# Fitting a Minibinder to a CheY-like Receiver Domain

How does a small protein grip a surface that is partly oily and partly charged? The target, a CheY-like response regulator receiver domain from Phenylobacterium, presents a helix where nonpolar side chains lie among acidic ones, with loops on either side. A binder has to cover the nonpolar groups without cutting the charges off from water or a partner.

Target sequence: MSPPLAEVPQLIAVIEDDRAVLDALEFALETQGYAVCAFEGGRQALSSGSIDEADCLVIDYAMPDIDGIALLQALRQRGLTCPAIIIASTPTPQCRKGAAALHAQLLEKPLMQDVLGERIRQVLAPR

Starting binder, 92 residues: GEEEEEEIDEEELRRQVEEMAEYLRANYDKMKRNYLRLIARRSSSSSSSSSSSEDDETFRRRFKAYAIAQVLLRYRSGANAKRAKKLLRKLV

Predicted structure:
């Protein structure tokens, strides 16, 4: 049994400082049946209580206010245990080690087709 | 680093952008149907003044923005992204 989209959509938090990218990610995820809470930066996400309800986090690594690994670490310390996906263009060894230490998936740009949606389905699938 | 992605050859960039356009065209109707179902569900609690032409126009606008943002997700360098965005606008 899959839950109907109209009843209880899974909530994806998207954190991305580029407004056009953020809007596009929100649009794509909504058309795949997810609810989305969108944040224009890491500090906005940290100041929000609504991110605590997310079933999955999608975090851009390169943000000017706080990088995505530091953000995820702060969220984990605050008690968020849901799956996390970090998106990075050229991940440094530090980024890779940080993602692994925080048990986050790492997606490297460029993102082709529906790579993000497929990964979200994977991390939300029952194990 | 301050490194930029290498400039992509013009013919290769055109091929990549045409591939993106093909994907977008192939998925347009599916995304539209899903979007319109989502909007109908969200507005079911109020009087349903049917603005289906307005909802279609809103979808088209958001889909265009989504199409252009695919460029920002695909290219690491602002220079290549700008070139690709220009090409995509001619196809969309």
């Amino acid at each position: 049994m899959s839950p109907p989209l109209a009843e209880v959509p899974q909530l994806i938090a998207v954190i991305e400082d580029d407004r056009a990218v953020l809007d596009a990610l929100e649009f794509a995820l909504e058309t795949q049946g997810y609810a989305v809470c969108a944040f224009e930066g890491g500090r906005q996400a940290l100041s929000s209580g609504s991110i605590d309800e997310a079933d999955c986090l999608v975090i851009d690594y390169a943000m000017p206010d706080i990088d995505g690994i530091a953000l995820l670490q702060a969220l984990r310390q605050r008690g968020l245990t849901c799956p996390a996906i970090i998106i990075a263009s050229t991940p440094t060894p530090q980024c890779r080690k940080g993602a692994a230490a925080l048990h986050a998936q790492l997606l490297e740009k460029p993102l082709m087709q529906d790579v993000l949606g497929e990964r979200i389905r994977q991390v939300l699938a029952p194990r | 680093g301050e490194e930029e992605e290498e400039e992509i050859d013009e013919e290769e960039l055109r091929r990549q952008v045409e591939e993106m356009a093909e994907y977008l065209r192939a998925n347009y109707d599916k995304m539209k149907r899903n979007y319109l179902r989502l909007i109908a569900r969200r507005s079911s609690s109020s009087s349903s003044s049917s603005s289906s032409s307005e909802d279609d126009e809103t979808f088209r606008r958001r889909f265009k923005a989504y199409a252009i943002a695919q460029v920002l997700l695909r290219y690491r360098s602002g220079a290549n992204a700008k070139r690709a965005k220009k090409l995509l606008r001619k196809l969309v």

Every structure and binding effect described here comes from computation rather than measurement. Each variant is built on the baseline, the best design so far, and compared with it.

## 1. M31Q and Y66E

Q: Binder M31, in helix 1, touches target F27, while Y66, in helix 2, covers target A24, F27 and A28. What happens when both become polar?

A: Predicted binding is greatly reduced, and the model finds no reliable placement for the binder. Glutamine and glutamate probably make poor neighbours for this nonpolar patch, though their effects cannot be separated. The starting design remains the baseline.

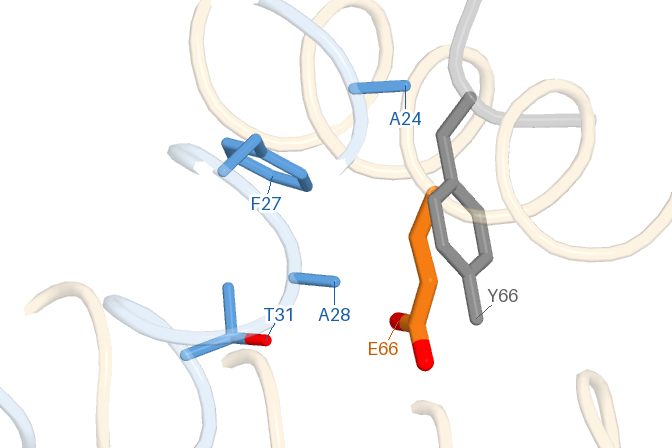
Y66E near target A24, F27, A28 and T31, with the old side chain gray, the new one orange and target residues blue. Only one of the repeated predictions is pictured each time, with dashes for its possible hydrogen bonds; the text follows the consensus of the predictions, so the two can differ.

## 2. Y35F

Q: Y35, in the binder's first helix, rests against target F27 and T31. Does its hydroxyl matter?

A: Predicted binding is essentially unchanged. F35 keeps F27 but loses target T31. Elsewhere, binder E3 reaches target T90, and binder R76 lets go of S89 and T90. The hydroxyl appears dispensable, but with no gain, the edit is not kept.

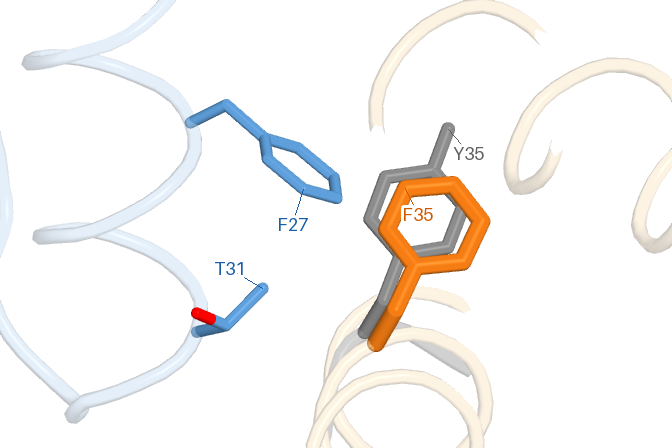
Y35F beside target F27 and T31.

## 3. F59Y

Q: Binder F59, in helix 2, also meets target F27. What does adding a hydroxyl to this ring do?

A: The edit is predicted to be harmless. Y59 still touches F27, suggesting that either ring can serve here. The baseline stays as it is.

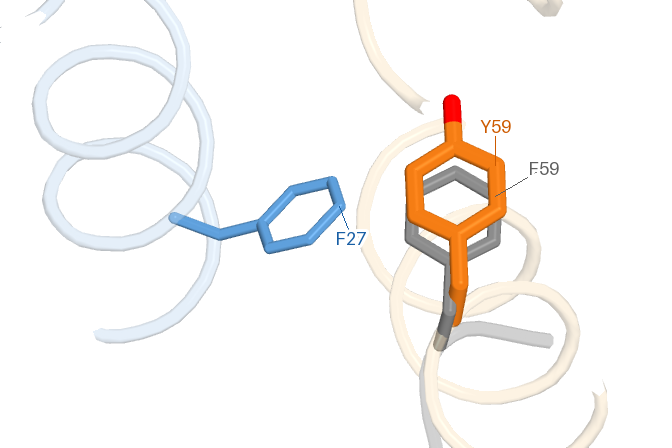
F59Y next to target F27.

## 4. Y23A and F59K

Q: Binder Y23, in helix 1, leans on target Q113, and F59 lies against F27. How does the design fare with alanine and lysine in place of these rings?

A: The pair is predicted to impair binding severely, leaving the complex uncertain, and is dropped. Alanine may be too short to reach the target loop, and lysine brings charge to an aromatic contact. Either could be responsible.

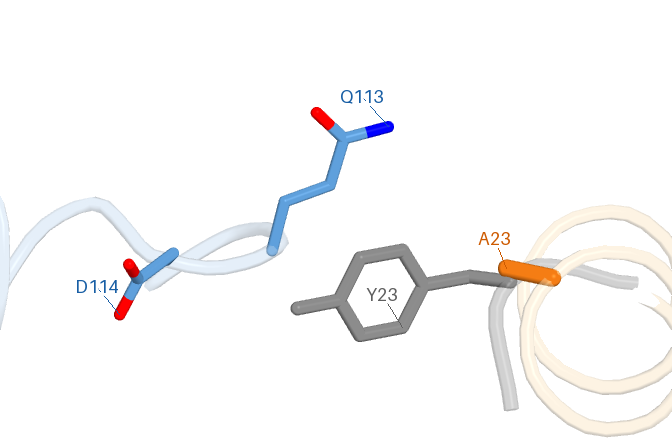
Y23A near target Q113 and D114, with the variant overlaid on the earlier design's pose.

## 5. L38F and Y66W

Q: Binder L38, in helix 1, touches target E30, and Y66 spans A24, F27 and A28. What comes of enlarging both?

A: Predicted binding stays about level. F38 adds target G33 to its E30 contact, while W66 meets the same residues as the tyrosine. There seems to be room for the bulk but no net reward, so neither edit is adopted.

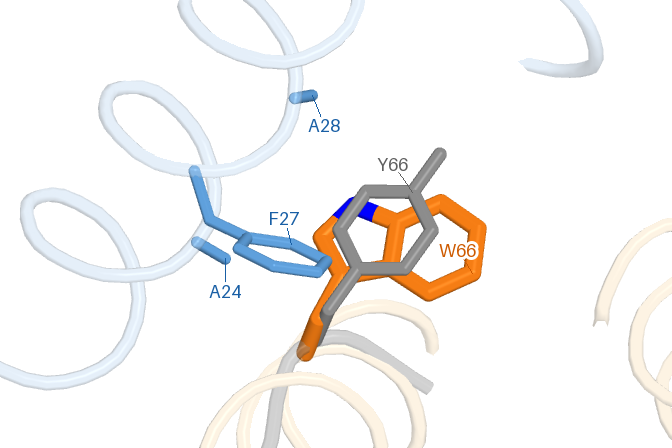
Y66W alongside target A24, F27 and A28.

## 6. L38R and R62H

Q: Binder L38 sits against target E30. R62, in helix 2, forms a salt bridge with that glutamate and also touches F27. What if position 38 gains an arginine while 62 becomes histidine?

A: Predicted binding is reduced, and no dependable arrangement emerges. Histidine is shorter and mostly uncharged, so it may fail to hold E30, and R38 may be poorly placed to take over. Both edits are discarded.

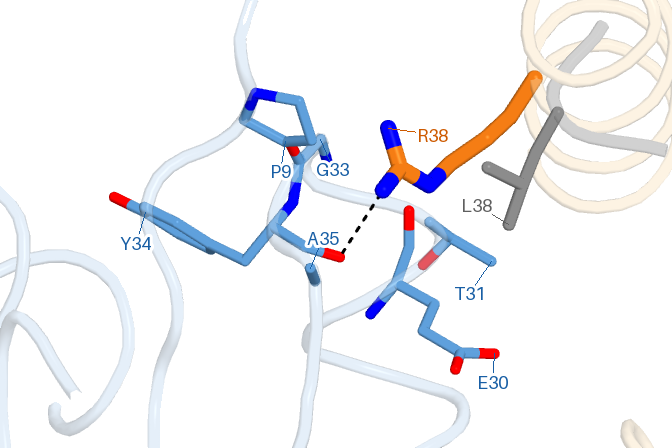
L38R among target P9, E30, T31, G33, Y34 and A35.

## 7. R41L and R76S

Q: Binder R41, in helix 1, touches target L5 and A6 and hydrogen-bonds to the L5 backbone. R76, in a binder loop, touches target S89 and hydrogen-bonds to T90. What follows when both are replaced with shorter, neutral residues?

A: The combination is predicted to be very harmful, and the binder's position becomes unclear. Reach and charge are lost at both edges of the interface, so the cause cannot be assigned to either. The baseline holds.

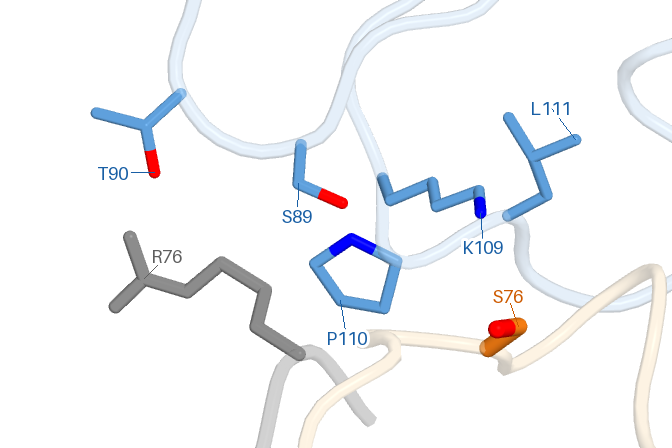
R76S near target S89, T90 and K109 to L111, with the variant superimposed on the earlier design's pose.

## 8. R41P and R62V

Q: Binder R41 contacts target L5 and A6, and R62 links F27 and E30. How do proline and valine do in these helical positions?

A: Predicted binding is sharply reduced, with no trustworthy model of the complex. Valine cannot form the E30 salt bridge, and proline may disturb helix 1. Either is a plausible cause, and neither edit is kept.

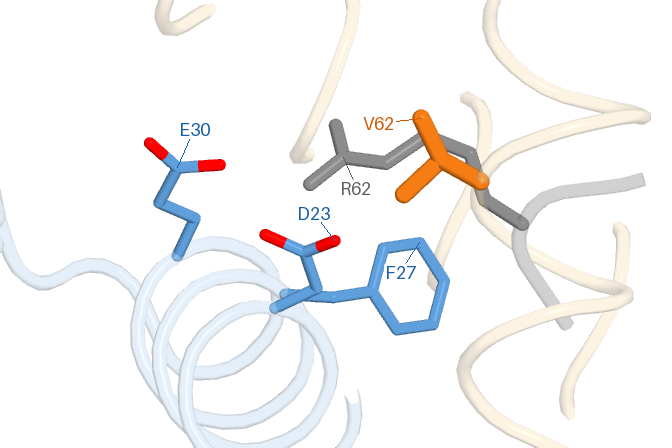
R62V facing target D23, F27 and E30.

## 9. R41Y and R74M

Q: Binder R41 holds target L5 and A6, while R74, in helix 2, lies against target P110 and M112. What do large, uncharged replacements do?

A: Together they are predicted to leave binding much as it was. Y41 settles against target V8 and P9, while M74 only grazes P110 and M112. Binder Y23 gains target D114, binder M31 loses F27, and R76 loses S89. Gains may be offsetting losses, and position 41 evidently can do without arginine. The baseline is retained.

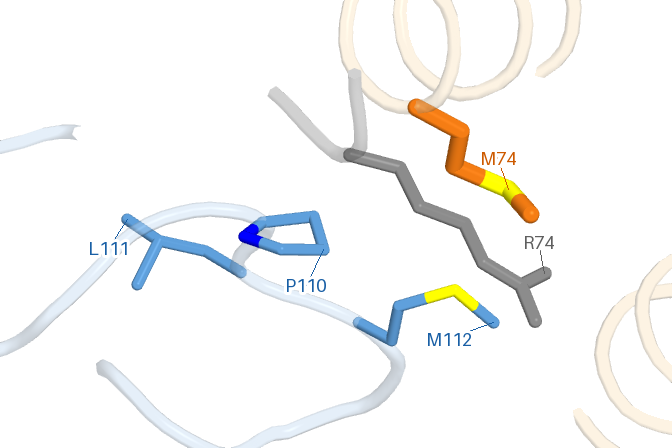
R74M beside target P110, L111 and M112.

## 10. R62H and F63W

Q: Binder R62 and its neighbour F63 both touch target F27, and R62 also pairs with E30. What is the effect of histidine next to a larger ring?

A: These edits are predicted to impair binding, and the binder cannot be placed with confidence. R62H has now appeared in two variants with reduced predicted binding, which casts suspicion on it, although tryptophan could also crowd F27. Neither carries forward.

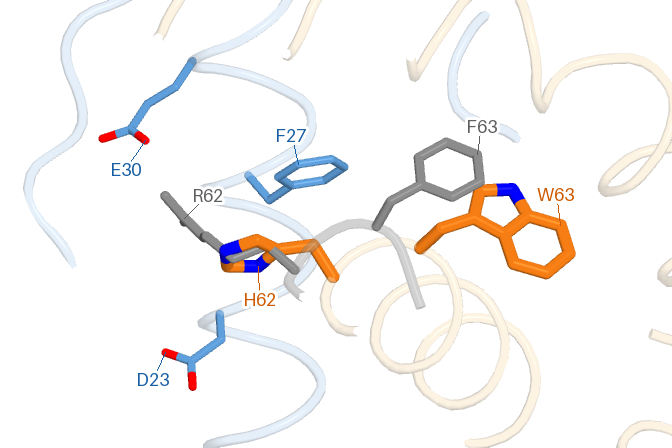
R62H and F63W near target D23, F27 and E30.

## 11. R76Q

Q: Binder R76 touches target S89 and hydrogen-bonds to T90. What does glutamine, polar but neutral, do in its place?

A: This lone edit greatly reduces predicted binding, leaves the docking unresolved and is rejected. Lost contacts are an incomplete explanation, since variant 2 loses them without a predicted penalty. The residue's influence on its loop may matter more.

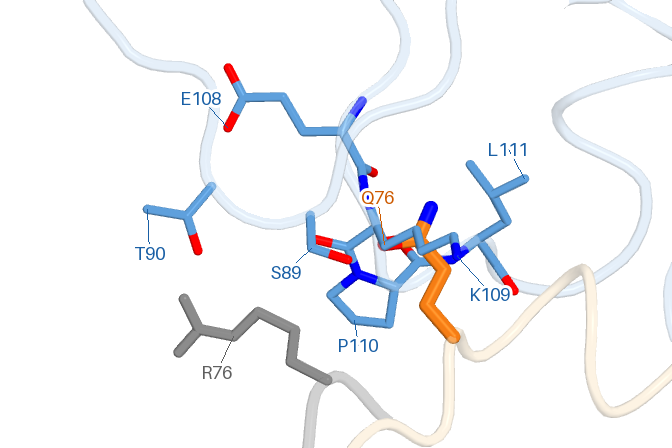
R76Q near target S89, T90 and E108 to L111, with the variant laid over the earlier design's pose.

## 12. L72K and R76P

Q: Binder L72, in helix 2, touches target V21, and R76 reaches S89 and T90. What happens with lysine at 72 and proline at 76?

A: Predicted binding is improved. K72 keeps the V21 contact and adds a salt bridge with target D18, while P76 only brushes S89. Lysine plausibly suits this border, offering a carbon chain to valine and a charged tip to aspartate. Proline may steady the loop as serine and glutamine cannot. The credit cannot be divided, and both edits enter the new baseline.

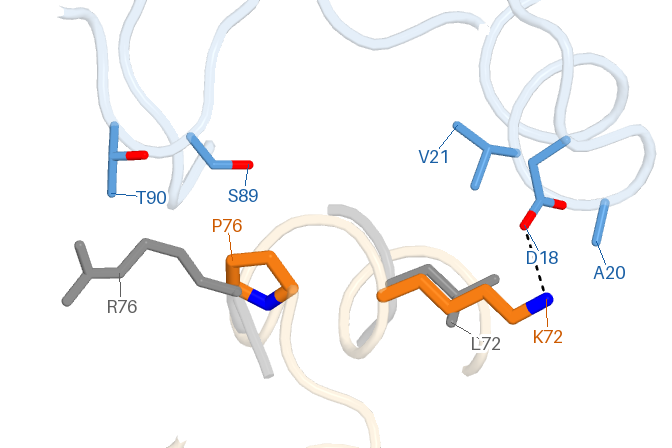
L72K and R76P with target D18, A20, V21, S89 and T90.

## 13. R62F

Q: Binder R62 both touches target F27 and pairs with E30. How does a purely aromatic side chain compare?

A: The edit is predicted to be strongly harmful. F62 still meets F27, but the salt bridge disappears and the binder shifts, bringing its A69 against target V21. This isolated edit suggests that arginine's charge and reach matter, consistent with the histidine and valine variants. R62 stays.

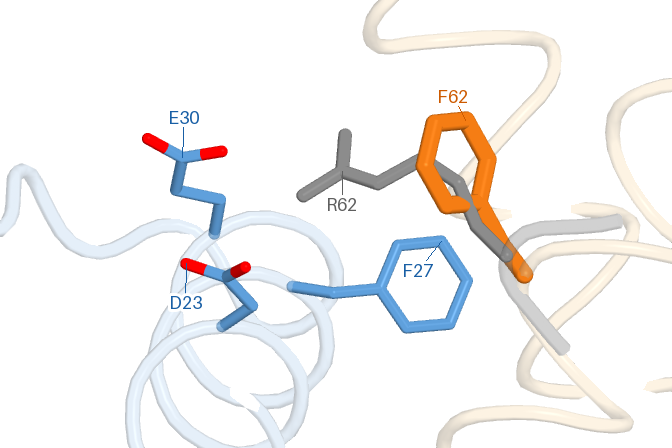
R62F opposite target D23, F27 and E30.

## 14. E3A and Y66G

Q: Binder E3, in the opening loop, has no steady target contact, whereas Y66 covers A24, F27 and A28. What comes of trimming both?

A: The pair is predicted to improve binding and joins the baseline. A3 still has no steady partner, and G66 scarcely meets F27. Binder N34 gains target G33, and L38 gains target P9 and Y34. Meanwhile Y35 loses F27, L73 loses V21, and R74 loses P110.

Removing the ring may let the helices settle differently, without the charge that glutamate brought in variant 1. E3A could also contribute, since neither edit is tested alone.

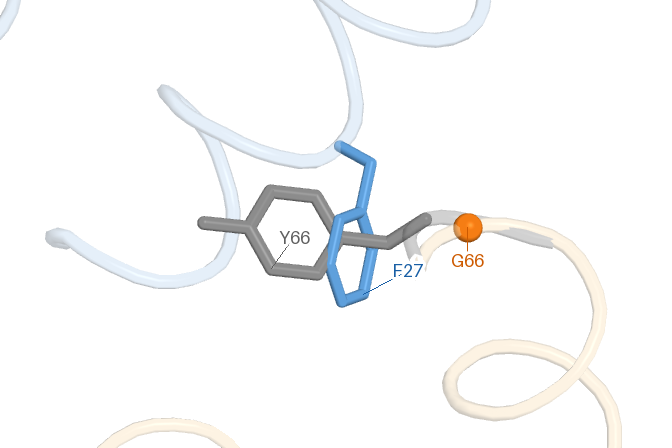
Y66G near target F27, with the old binder overlaid on the new pose.

## 15. R37P

Q: Binder R37 lies in helix 1 and makes no lasting contact with the target. What does proline do there?

A: It is predicted to be helpful, and the baseline takes it on. P37 has no steady partner either, so contacts do not explain the result. Proline might reshape the helix beside L38, but that is conjecture.

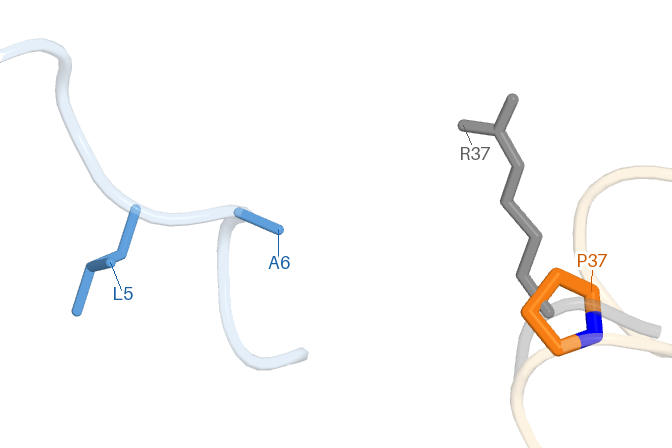
R37P with target L5 and A6.

## 16. A69G

Q: In the baseline, binder A69, in helix 2, sits against target A24. What is its methyl group worth?

A: Predicted binding is about the same without it. G69 hardly reaches A24, but binder M31 picks up target F27 and K72 picks up A20, perhaps in compensation. Alanine remains in the baseline.

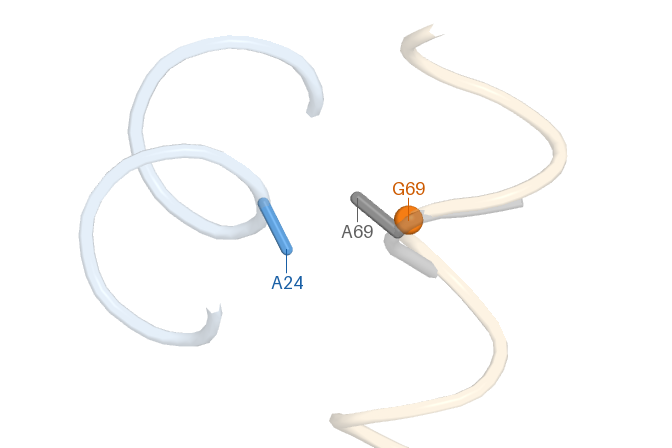
A69G facing target A24.

## 17. M31T

Q: The binder's M31 now touches the target's T31. How does a shorter, branched, polar residue fare?

A: It is predicted to impair binding heavily, and no convincing complex forms in the model. As with glutamine in variant 1, a long nonpolar side chain is lost. Methionine may support both the interface and the binder's own fold, and it is retained.

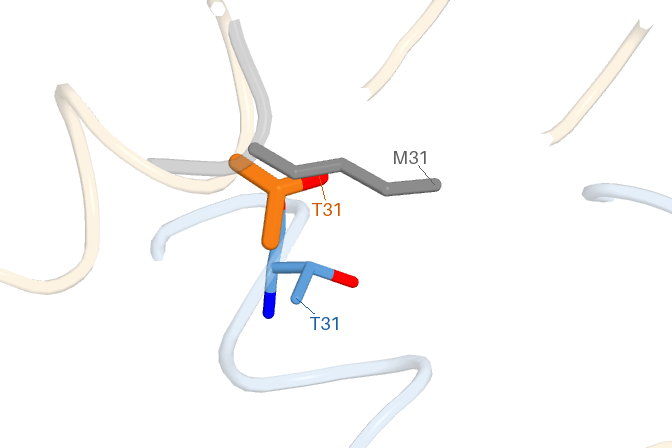
Binder M31T near target T31, with the variant placed on the earlier design's pose.

## 18. A69G and R74M

Q: Binder A69 touches target A24, and R74 touches M112. What happens with glycine at 69 and methionine at 74?

A: Predicted binding is reduced, so the baseline stands. G69 makes only faint contact with A24, while M74 still meets M112. Since A69G alone is predicted to be harmless, R74M or the combination is the likely cause. R74M showed no net predicted cost in variant 9, so context may matter, and the contacts offer little explanation.

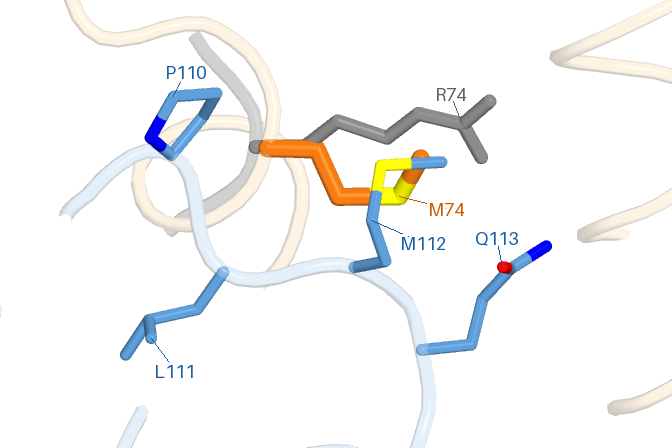
R74M along target P110 to Q113.

## The final design

The best design is variant 15, carrying E3A, R37P, Y66G, L72K and R76P. Its predicted binding is greatly improved over the start, and its interface is modelled with confidence.

Final sequence: GEAEEEEIDEEELRRQVEEMAEYLRANYDKMKRNYLPLIARRSSSSSSSSSSSEDDETFRRRFKAGAIAQVKLRYPSGANAKRAKKLLRKLV

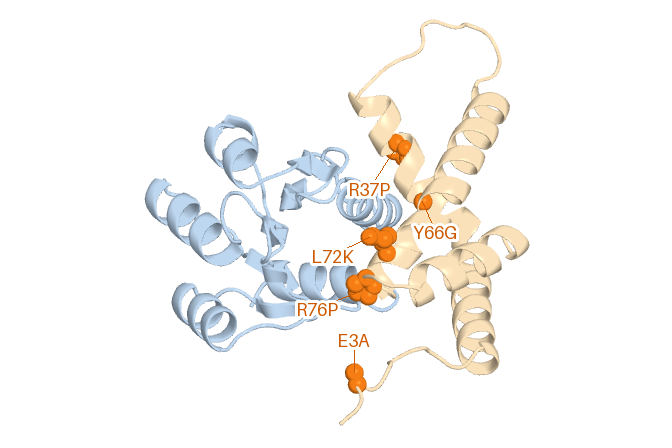
The whole final complex, with the target pale blue, the binder pale orange and side chains that differ from the start shown as orange spheres.

## What this target wants

The predictions favor a binder that covers the target helix from V21 to Q32 and meets the acids around it with positive charge. Binder M31 and F59 lie against target T31, where a long nonpolar chain and an aromatic ring appear suitable. L38 offers a nonpolar surface to target P9, E30 and G33 to A35. Binder N34 and Q70 hydrogen-bond to the backbone of target T31 and A24, respectively.

At binder position 62, arginine is favored. In the final model it touches target F27, while binder R42 supplies the salt bridge to E30. K72 suits the junction of target D18 and V21. Along the target loop from P110 to D114, binder Y23 hydrogen-bonds to D114, L73 makes a backbone hydrogen bond with L111, R74 meets M112, and P76 meets P110.

The predictions also favor proline at 37 and, within their tested pairs, glycine at 66 and proline at 76. They argue against polar replacements for M31, replacing R62, and glutamine at 76. With less certainty, because these edits came in pairs, they discourage charge at 59 or 66, alanine at 23 and serine at 76. Extra bulk at 38 and 66 brings no predicted gain.